The target is a bacterial addiction module toxin of the HicA family.

Target sequence: MSPRLRRLSGREVVRALGSFGFVVISIRGSHARMRRVLPEGSEQNLTIPLHRELDVGTLAAIYRQASQFVPPEQLKPIFYHR

Starting antibody Fv, numbered sequentially along each chain: VH: QVQLQESGPGLVKPSETLSLTCTVSGFIVRDHSWHWVRQAPGKGLEWLGVIDPLGSTWYNTPFTSRLTISVDTSKNQFSLKLSSVTAADTAVYYCARMFSTYLDHWGQGTLVTVSS VL: EIVLTQSPDFQSVTPKEKVTITCRASQSVKIYLHWYQQKPDQSPKLLIKHAKTLQSGIPSRFSGSGSGTDFTLTINSLEAEDAATYYCQQSYSASLTFGQGTKLEIK

Structure prediction before any mutation:
């Protein structure tokens, strides 16, 4: 049985990613651009839709993109039901 | 100014529930992930668990049946309950904030002794 | 579980010496390895994050290196105030683990 994605709003995703050091640098339309700068100076960027409830496909895409920058095992408790 | 402070009973009887609170100032508790870490006398650090900004918890495997971590946003606090304690649970208990994936702020620690 | 093994467990050191502490992970943790200092009767204090990056306010005599499974904390020119226990900690897993600790004492 595959893990089930939680039902999350865009703002909840932004708050969760904030705990990993991502900061909203701009909002354009209904999307927040988030950036994290690593100590060695490299930049990591994510774009998060600000809808009140993100559909499953969108959440899965955000999880995959964030997993490039944050260990997937750190993201799983946030994005998925146990 | 950032401060994390643990509080709660320093003595707990075997089989009862250990209950601690971490009071947070300088951060909004809802915006961060919060950890509990303990240290038995003369021993190393042992991670207990975390609560994230969305209220989701993740516990160290030995504690999954006994541990509850929760948040009270109105008081800007988070807490620990550990049920069915034994002498092996005697330790200094620390609360800590995680930023990114490291623990950058720690409370002062509080000793909890489990004894009859 | 990701096991972190530190070496040595204990070392008696002379001021101004260079000190090296190692941490080996049972599997790759990439860069998600952090170092903490704990002085007697105090809380742990973050020294180094992401294997190599000094935390703000930490003296430059401390440095970190490594990635994957093998990591090193170095104290160049030890000072008496550096007598403490040092822990590595991984955050590659959601289940955090610490090394067993390395105690440094001044001769």
């Amino acid at each position: 049985m595959s893990p089930r994605l939680r039902r999350l709003s865009g703002r909840e995703v932004v708050r969760a990613l904030g705990s990993f050091g991502f900061v909203v640098i701009s909002i354009r339309g209904s999307h927040a651009r988030m950036r994290r700068v690593l100590p060695e100076g490299s930049e990591q960027n994510l774009t998060i839709p600000l809808h009140r409830e993100l559909d499953v496909g969108t959440l899965a895409a955000i999880y995959r993109q964030a997993s490039q920058f944050v260990p997937p095992e750190q993201l799983k408790p946030i994005f998925y039901h146990r | 100014q950032v401060q994390l402070q643990e509080s709660g009973p320093g003595l707990v009887k075997p089989s009862e529930t250990l209950s601690l609170t971490c009071t947070v100032s300088g951060f909004i508790v809802r915006d961060h992930s919060w950890h509990w870490v303990r240290q038995a006398p003369g021993k190393g650090l042992e991670w207990l668990g975390v609560i994230d900004p969305l209220g989701s918890t993740w516990y160290n495997t030995p504690f999954t049946s006994r541990l509850t971590i929760s948040v009270d946003t109105s008081k800007n606090q988070f807490s620990l309950k550990l049920s069915s304690v034994t002498a092996a649970d005697t330790a200094v208990y620390y609360c800590a904030r995680m930023f990114s994936t490291y623990l950058d702020h720690w409370g002062q620690g509080t000793l909890v002794t489990v004894s009859s | 579980e990701i096991v972190l093994t530190q070496s040595p467990d204990f070392q008696s050191v002379t001021p101004k010496e260079k000190v090296t502490i190692t941490c080996r992970a049972s599997q790759s943790v990439k860069i998600y390895l952090h170092w903490y200092q704990q002085k007697p009767d105090q809380s742990p204090k973050l020294l180094i994050k992401h294997a190599k990056t000094l935390q703000s306010g930490i003296p430059s005599r401390f440095s970190g290196s490594g990635s994957g499974t093998d990591f090193t904390l170095t104290i160049n020119s030890l000072e008496a105030e550096d007598a403490a226990t040092y822990y590595c900690q991984q955050s590659y897993s959601a289940s955090l683990t610490f090394g067993q600790g390395t105690k440094l004492e001044i001769k």

All structures and binding outcomes here are computer predictions, and none is measured.

The first candidate, heavy-chain L54F in CDR-H2, is a far poorer predicted binder than the starting design. The leucine lies against E12 and A16 on a target helix, whereas with phenylalanine the antibody cannot be placed reliably on the target. The ring may be too bulky for this spot, though there are no dependable new contacts to confirm that.

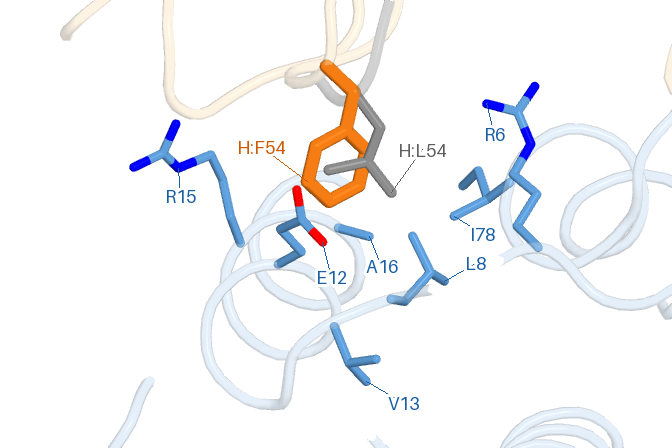
Heavy-chain L54F near target E12, R15 and A16, with the old side chain gray, the new one orange and target residues blue. Throughout, dashed lines are the polar contacts of just the one model drawn; the text counts only contacts that most of the models share.

Heavy-chain D31H, in CDR-H1, ranks about level with the starting design, which remains the working design. The aspartate only grazes target R15 and S19, and histidine is similarly peripheral to R15, G18 and S19. Neither side chain appears to contribute much in this setting.

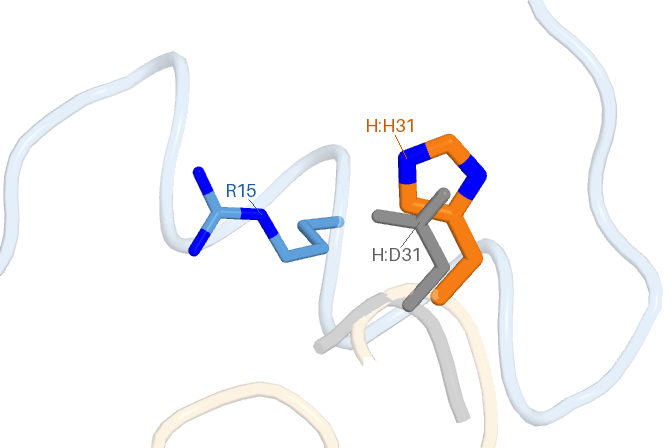
Heavy-chain D31H beside target R15.

With heavy-chain L54D, the modelled interface deteriorates sharply. Leucine's contact with target E12 and A16 gives way to a complex with no trustworthy arrangement. A carboxylate would remove nonpolar surface and could repel E12. Since phenylalanine also fares badly, the position probably needs both hydrophobicity and a suitable shape.

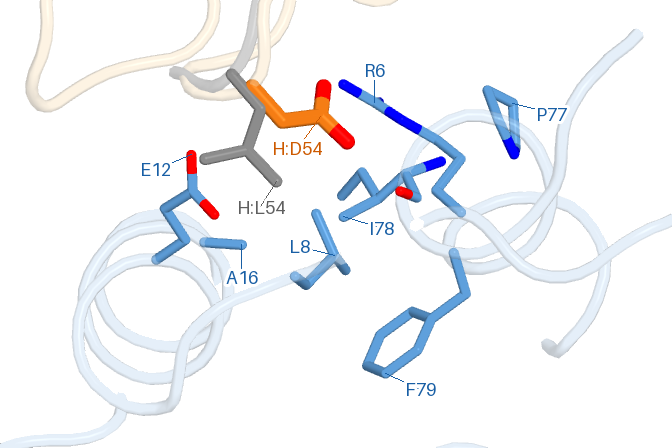
Heavy-chain L54D laid onto the earlier design's pose, near target L8, E12 and A16.

Light-chain Y92F, in CDR-L3, leaves predicted binding essentially unchanged. Tyrosine rests against target P71, while phenylalanine makes only faint contact with P71 and E73. The hydroxyl seems dispensable, but removing it offers no advantage, so tyrosine stays.

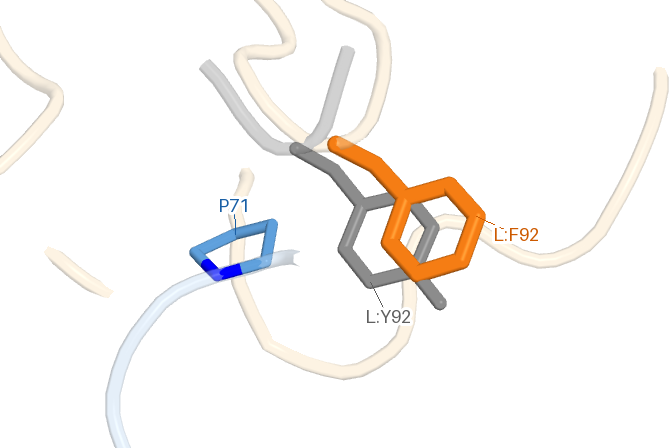
Light-chain Y92F next to target P71.

The CDR-H3 change heavy-chain F99L is computed to be unfavorable. Phenylalanine covers G21 in a target loop, and leucine merely brushes G21 and S19. Glycine leaves its backbone exposed, and a broad, flat ring plausibly covers that surface better than a shorter, branched side chain.

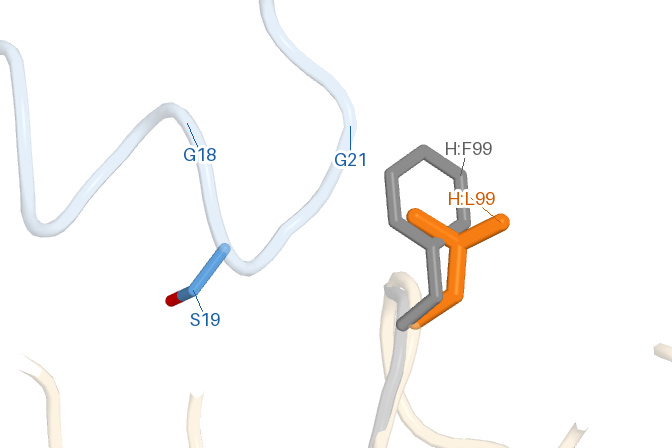
Heavy-chain F99L with target G18, S19 and G21.

Light-chain S91D, in CDR-L3, ranks far lower than the working design. The serine's backbone hydrogen-bonds to target Q74. The aspartate instead forms a salt bridge with target R4, with the antibody in a different pose. That charge pair therefore belongs to another arrangement, and apparently does not make up for leaving the original one.

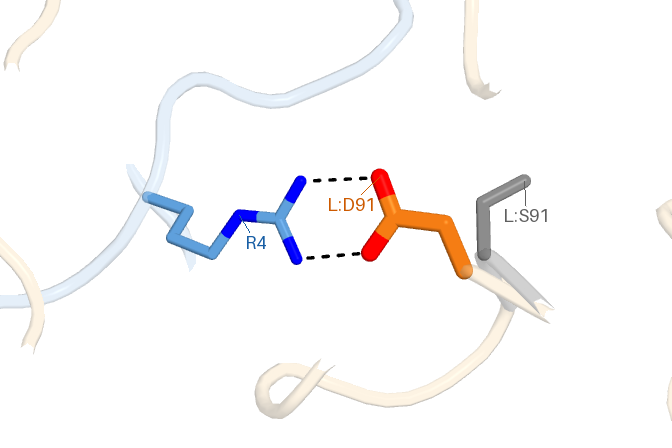
Light-chain S91D and target R4, with the old binder laid onto the new pose.

Light-chain Y32V, in CDR-L1, gives a much poorer predicted binder. Tyrosine hydrogen-bonds to the backbone of target F69 and leans on P71, but with valine no convincing complex emerges. Valine is hydrophobic, yet probably too short to reach this target loop.

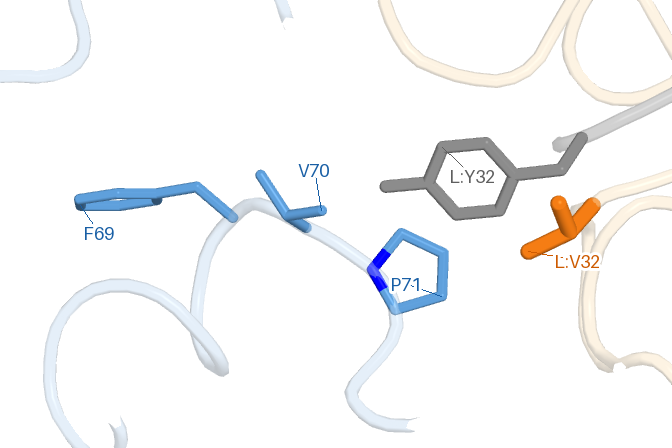
Light-chain Y32V facing target F69, V70 and P71.

At the same position, light-chain Y32T is computed to be strongly unfavorable. The placement is again uncertain, leaving no identifiable replacement for the contacts with target F69 and P71. Threonine has a hydroxyl but holds it close to the backbone. Taken with valine, this suggests that the ring's reach and area are what matter.

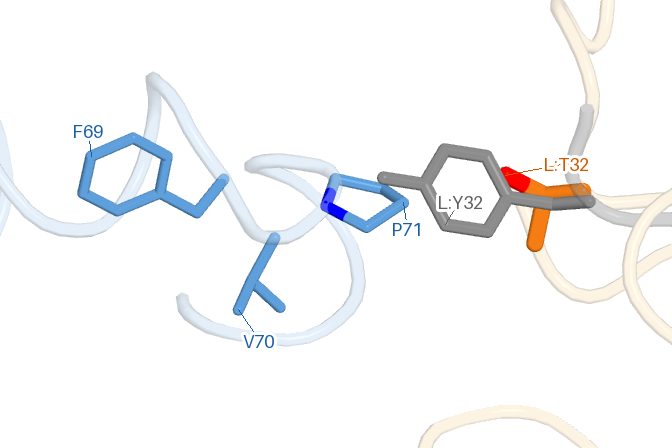
Light-chain Y32T alongside target F69, V70 and P71.

Heavy-chain R30Q, in CDR-H1, makes little difference to the ranking and is not kept. The arginine lies against target R15, bringing like charges together, while glutamine hardly reaches it. Relief of repulsion and loss of contact may roughly cancel.

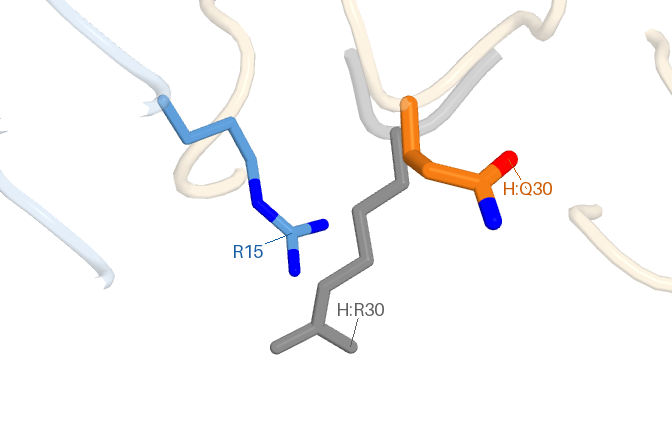
Heavy-chain R30Q near target R15.

The modelled interface improves with heavy-chain S100V in CDR-H3. The backbone-to-backbone hydrogen bond with target S19 persists, and valine adds contact with the neighboring F20. Setting a small nonpolar group against that aromatic residue, without disturbing the backbone, likely explains the gain. This candidate becomes the working design.

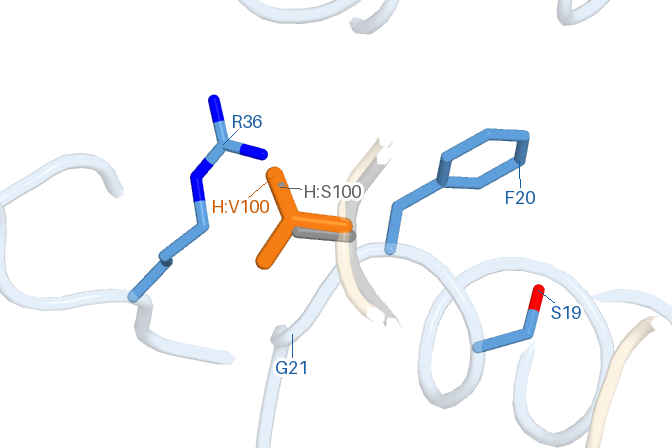
Heavy-chain S100V among target S19, F20, G21 and R36.

On that background, heavy-chain S56R in CDR-H2 ranks lower. Serine hydrogen-bonds to the backbone of target P77. Arginine bonds to the backbone of I78 instead and presses against the positively charged target R6. Heavy-chain D52 also loses its contact with target I78, as does heavy-chain L54 with target L8. Repulsion and disturbed neighbors may together outweigh the new interactions.

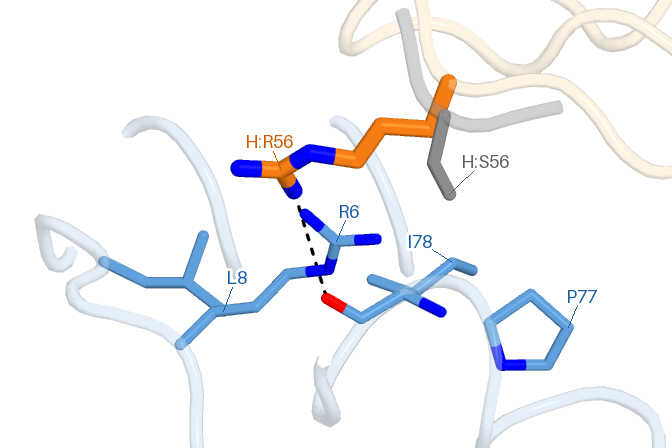
Heavy-chain S56R with target R6, L8, P77 and I78.

The candidate carrying heavy-chain R30D is a poorer predicted binder. The change removes the like-charge pairing with target R15, but aspartate scarcely meets that residue and forms no salt bridge. Heavy-chain L54 also comes away from target L8. With glutamine neutral in the earlier design, the apparent repulsion seems to cost little, and aspartate may be too short to exploit its opposite charge.

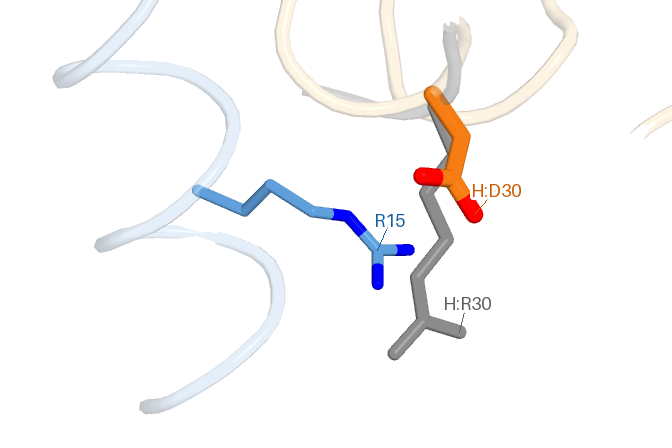
Heavy-chain R30D beside target R15.

Light-chain Y32W ranks higher than the working design. In that design tyrosine rests on target P71 but no longer shows its hydrogen bond to F69, whereas tryptophan spreads across F69, V70 and P71. A larger aromatic face appears to suit this nonpolar loop, consistent with the losses for the small valine and threonine. The change is carried forward with heavy-chain S100V.

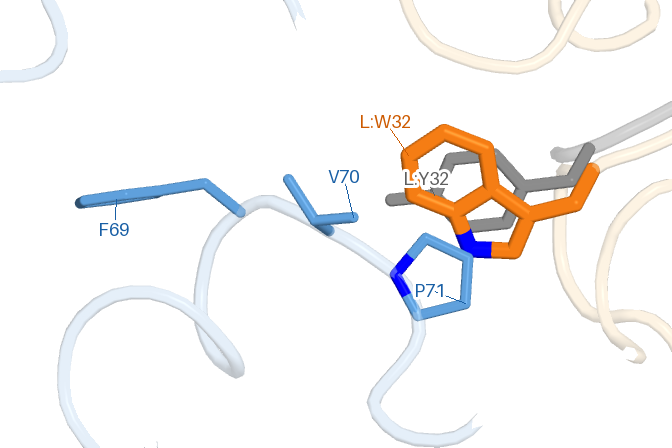
Light-chain Y32W by target F69, V70 and P71.

With heavy-chain P53V in CDR-H2, the modelled interface deteriorates. Proline fits against R15, A16 and S19 on the target helix, and valine retains only A16. Next door, heavy-chain L54 loses contact with target L8 and A16. Proline's constrained backbone probably holds the loop in a shape that presents both residues.

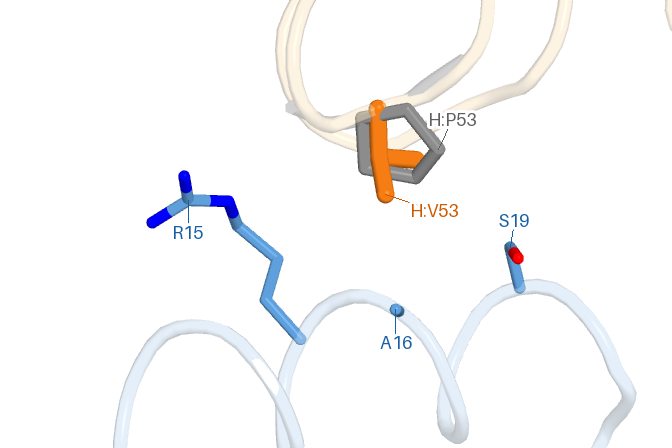
Heavy-chain P53V near target R15, A16 and S19.

Heavy-chain W58N, also in CDR-H2, is computed to be roughly neutral. Tryptophan sits against target P77, while asparagine only skims R82. Elsewhere, light-chain A94 gains contact with target E73, which may offset the loss. The large ring seems inessential, although the working design retains it.

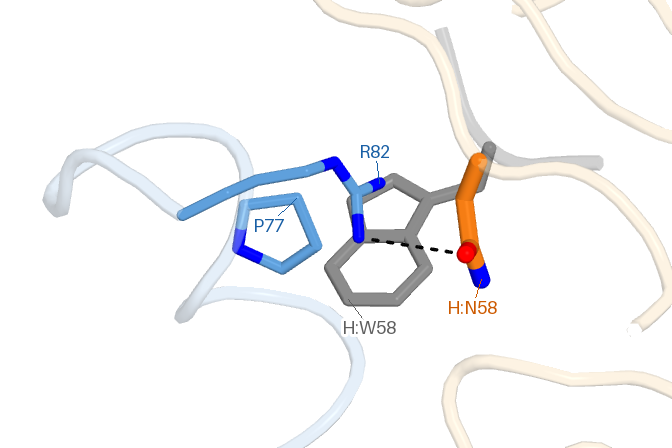
Heavy-chain W58N with target P77 and R82.

Light-chain A94K, in CDR-L3, yields a far poorer predicted binder. Alanine lies at the fringe of target E73, Q74 and P77, and lysine makes firmer contact with P77. These contacts do not explain so large a drop, though confining a long, charged side chain here could be costly.

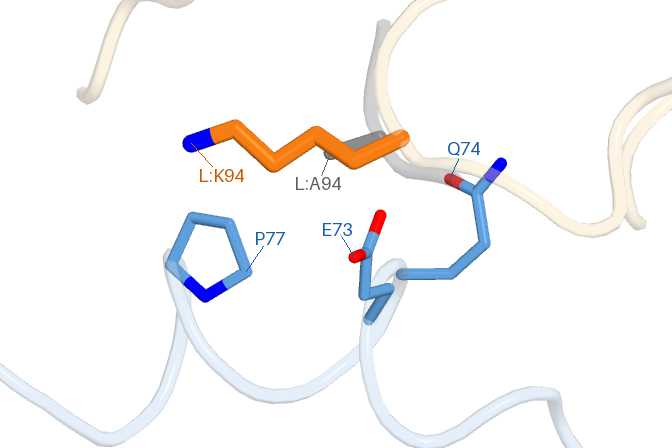
Light-chain A94K near target E73, Q74 and P77.

Heavy-chain D52Y, in CDR-H2, is computed to be favorable. Aspartate contacts target I78. Tyrosine keeps that contact, extends over P77 and hydrogen-bonds to Q74, while heavy-chain D31 settles against target R15. A ring with a polar tip plausibly matches this partly nonpolar helix better than a short carboxylate. The change joins the working design.

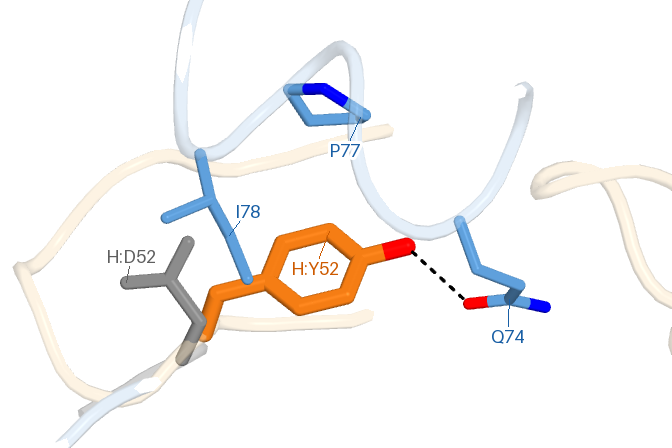
Heavy-chain D52Y alongside target Q74, P77 and I78.

The best design overall combines heavy-chain D52Y and S100V with light-chain Y32W. It ranks far higher than the starting design, and its interface is predicted with confidence.

Final design: VH: QVQLQESGPGLVKPSETLSLTCTVSGFIVRDHSWHWVRQAPGKGLEWLGVIYPLGSTWYNTPFTSRLTISVDTSKNQFSLKLSSVTAADTAVYYCARMFVTYLDHWGQGTLVTVSS VL: EIVLTQSPDFQSVTPKEKVTITCRASQSVKIWLHWYQQKPDQSPKLLIKHAKTLQSGIPSRFSGSGSGTDFTLTINSLEAEDAATYYCQQSYSASLTFGQGTKLEIK

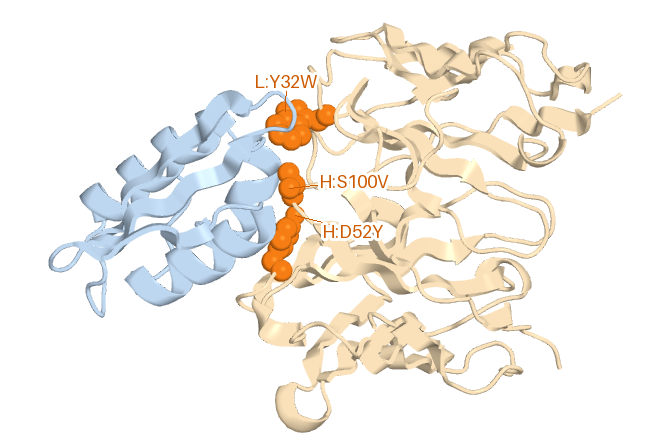
The whole final complex, with the target pale blue, the binder pale orange and side chains that differ from the start as orange spheres.

For this target, the predictions favor broader coverage of nonpolar patches within the existing pose. That means a large aromatic at light-chain 32 across target F69 to P71, a small hydrophobic residue at heavy-chain 100 against target F20, and a hydrogen-bonding aromatic at heavy-chain 52 spanning target Q74, P77 and I78. They also favor keeping the rigid heavy-chain P53 and aliphatic L54 around target A16, the ring of heavy-chain F99 over target G21, and the small, polar heavy-chain S56 at the backbone of target P77. Backbone hydrogen bonds from heavy-chain 100 to target S19, and from light-chain S91 and S93 to target Q74, appear in both the starting and final designs and look worth preserving.

Heavy-chain 30, 31 and 58 and light-chain 92 each tolerate a substitution without benefit. The predictions disfavor shrinking the aromatics at light-chain 32 and heavy-chain 99, putting a bulky ring at heavy-chain 54, and introducing the charges tried at heavy-chain 54 and 56 and light-chain 91 and 94. Even reversing the charge at heavy-chain 30, opposite target R15, ranks lower, so close fit appears a better guide here than simple charge matching.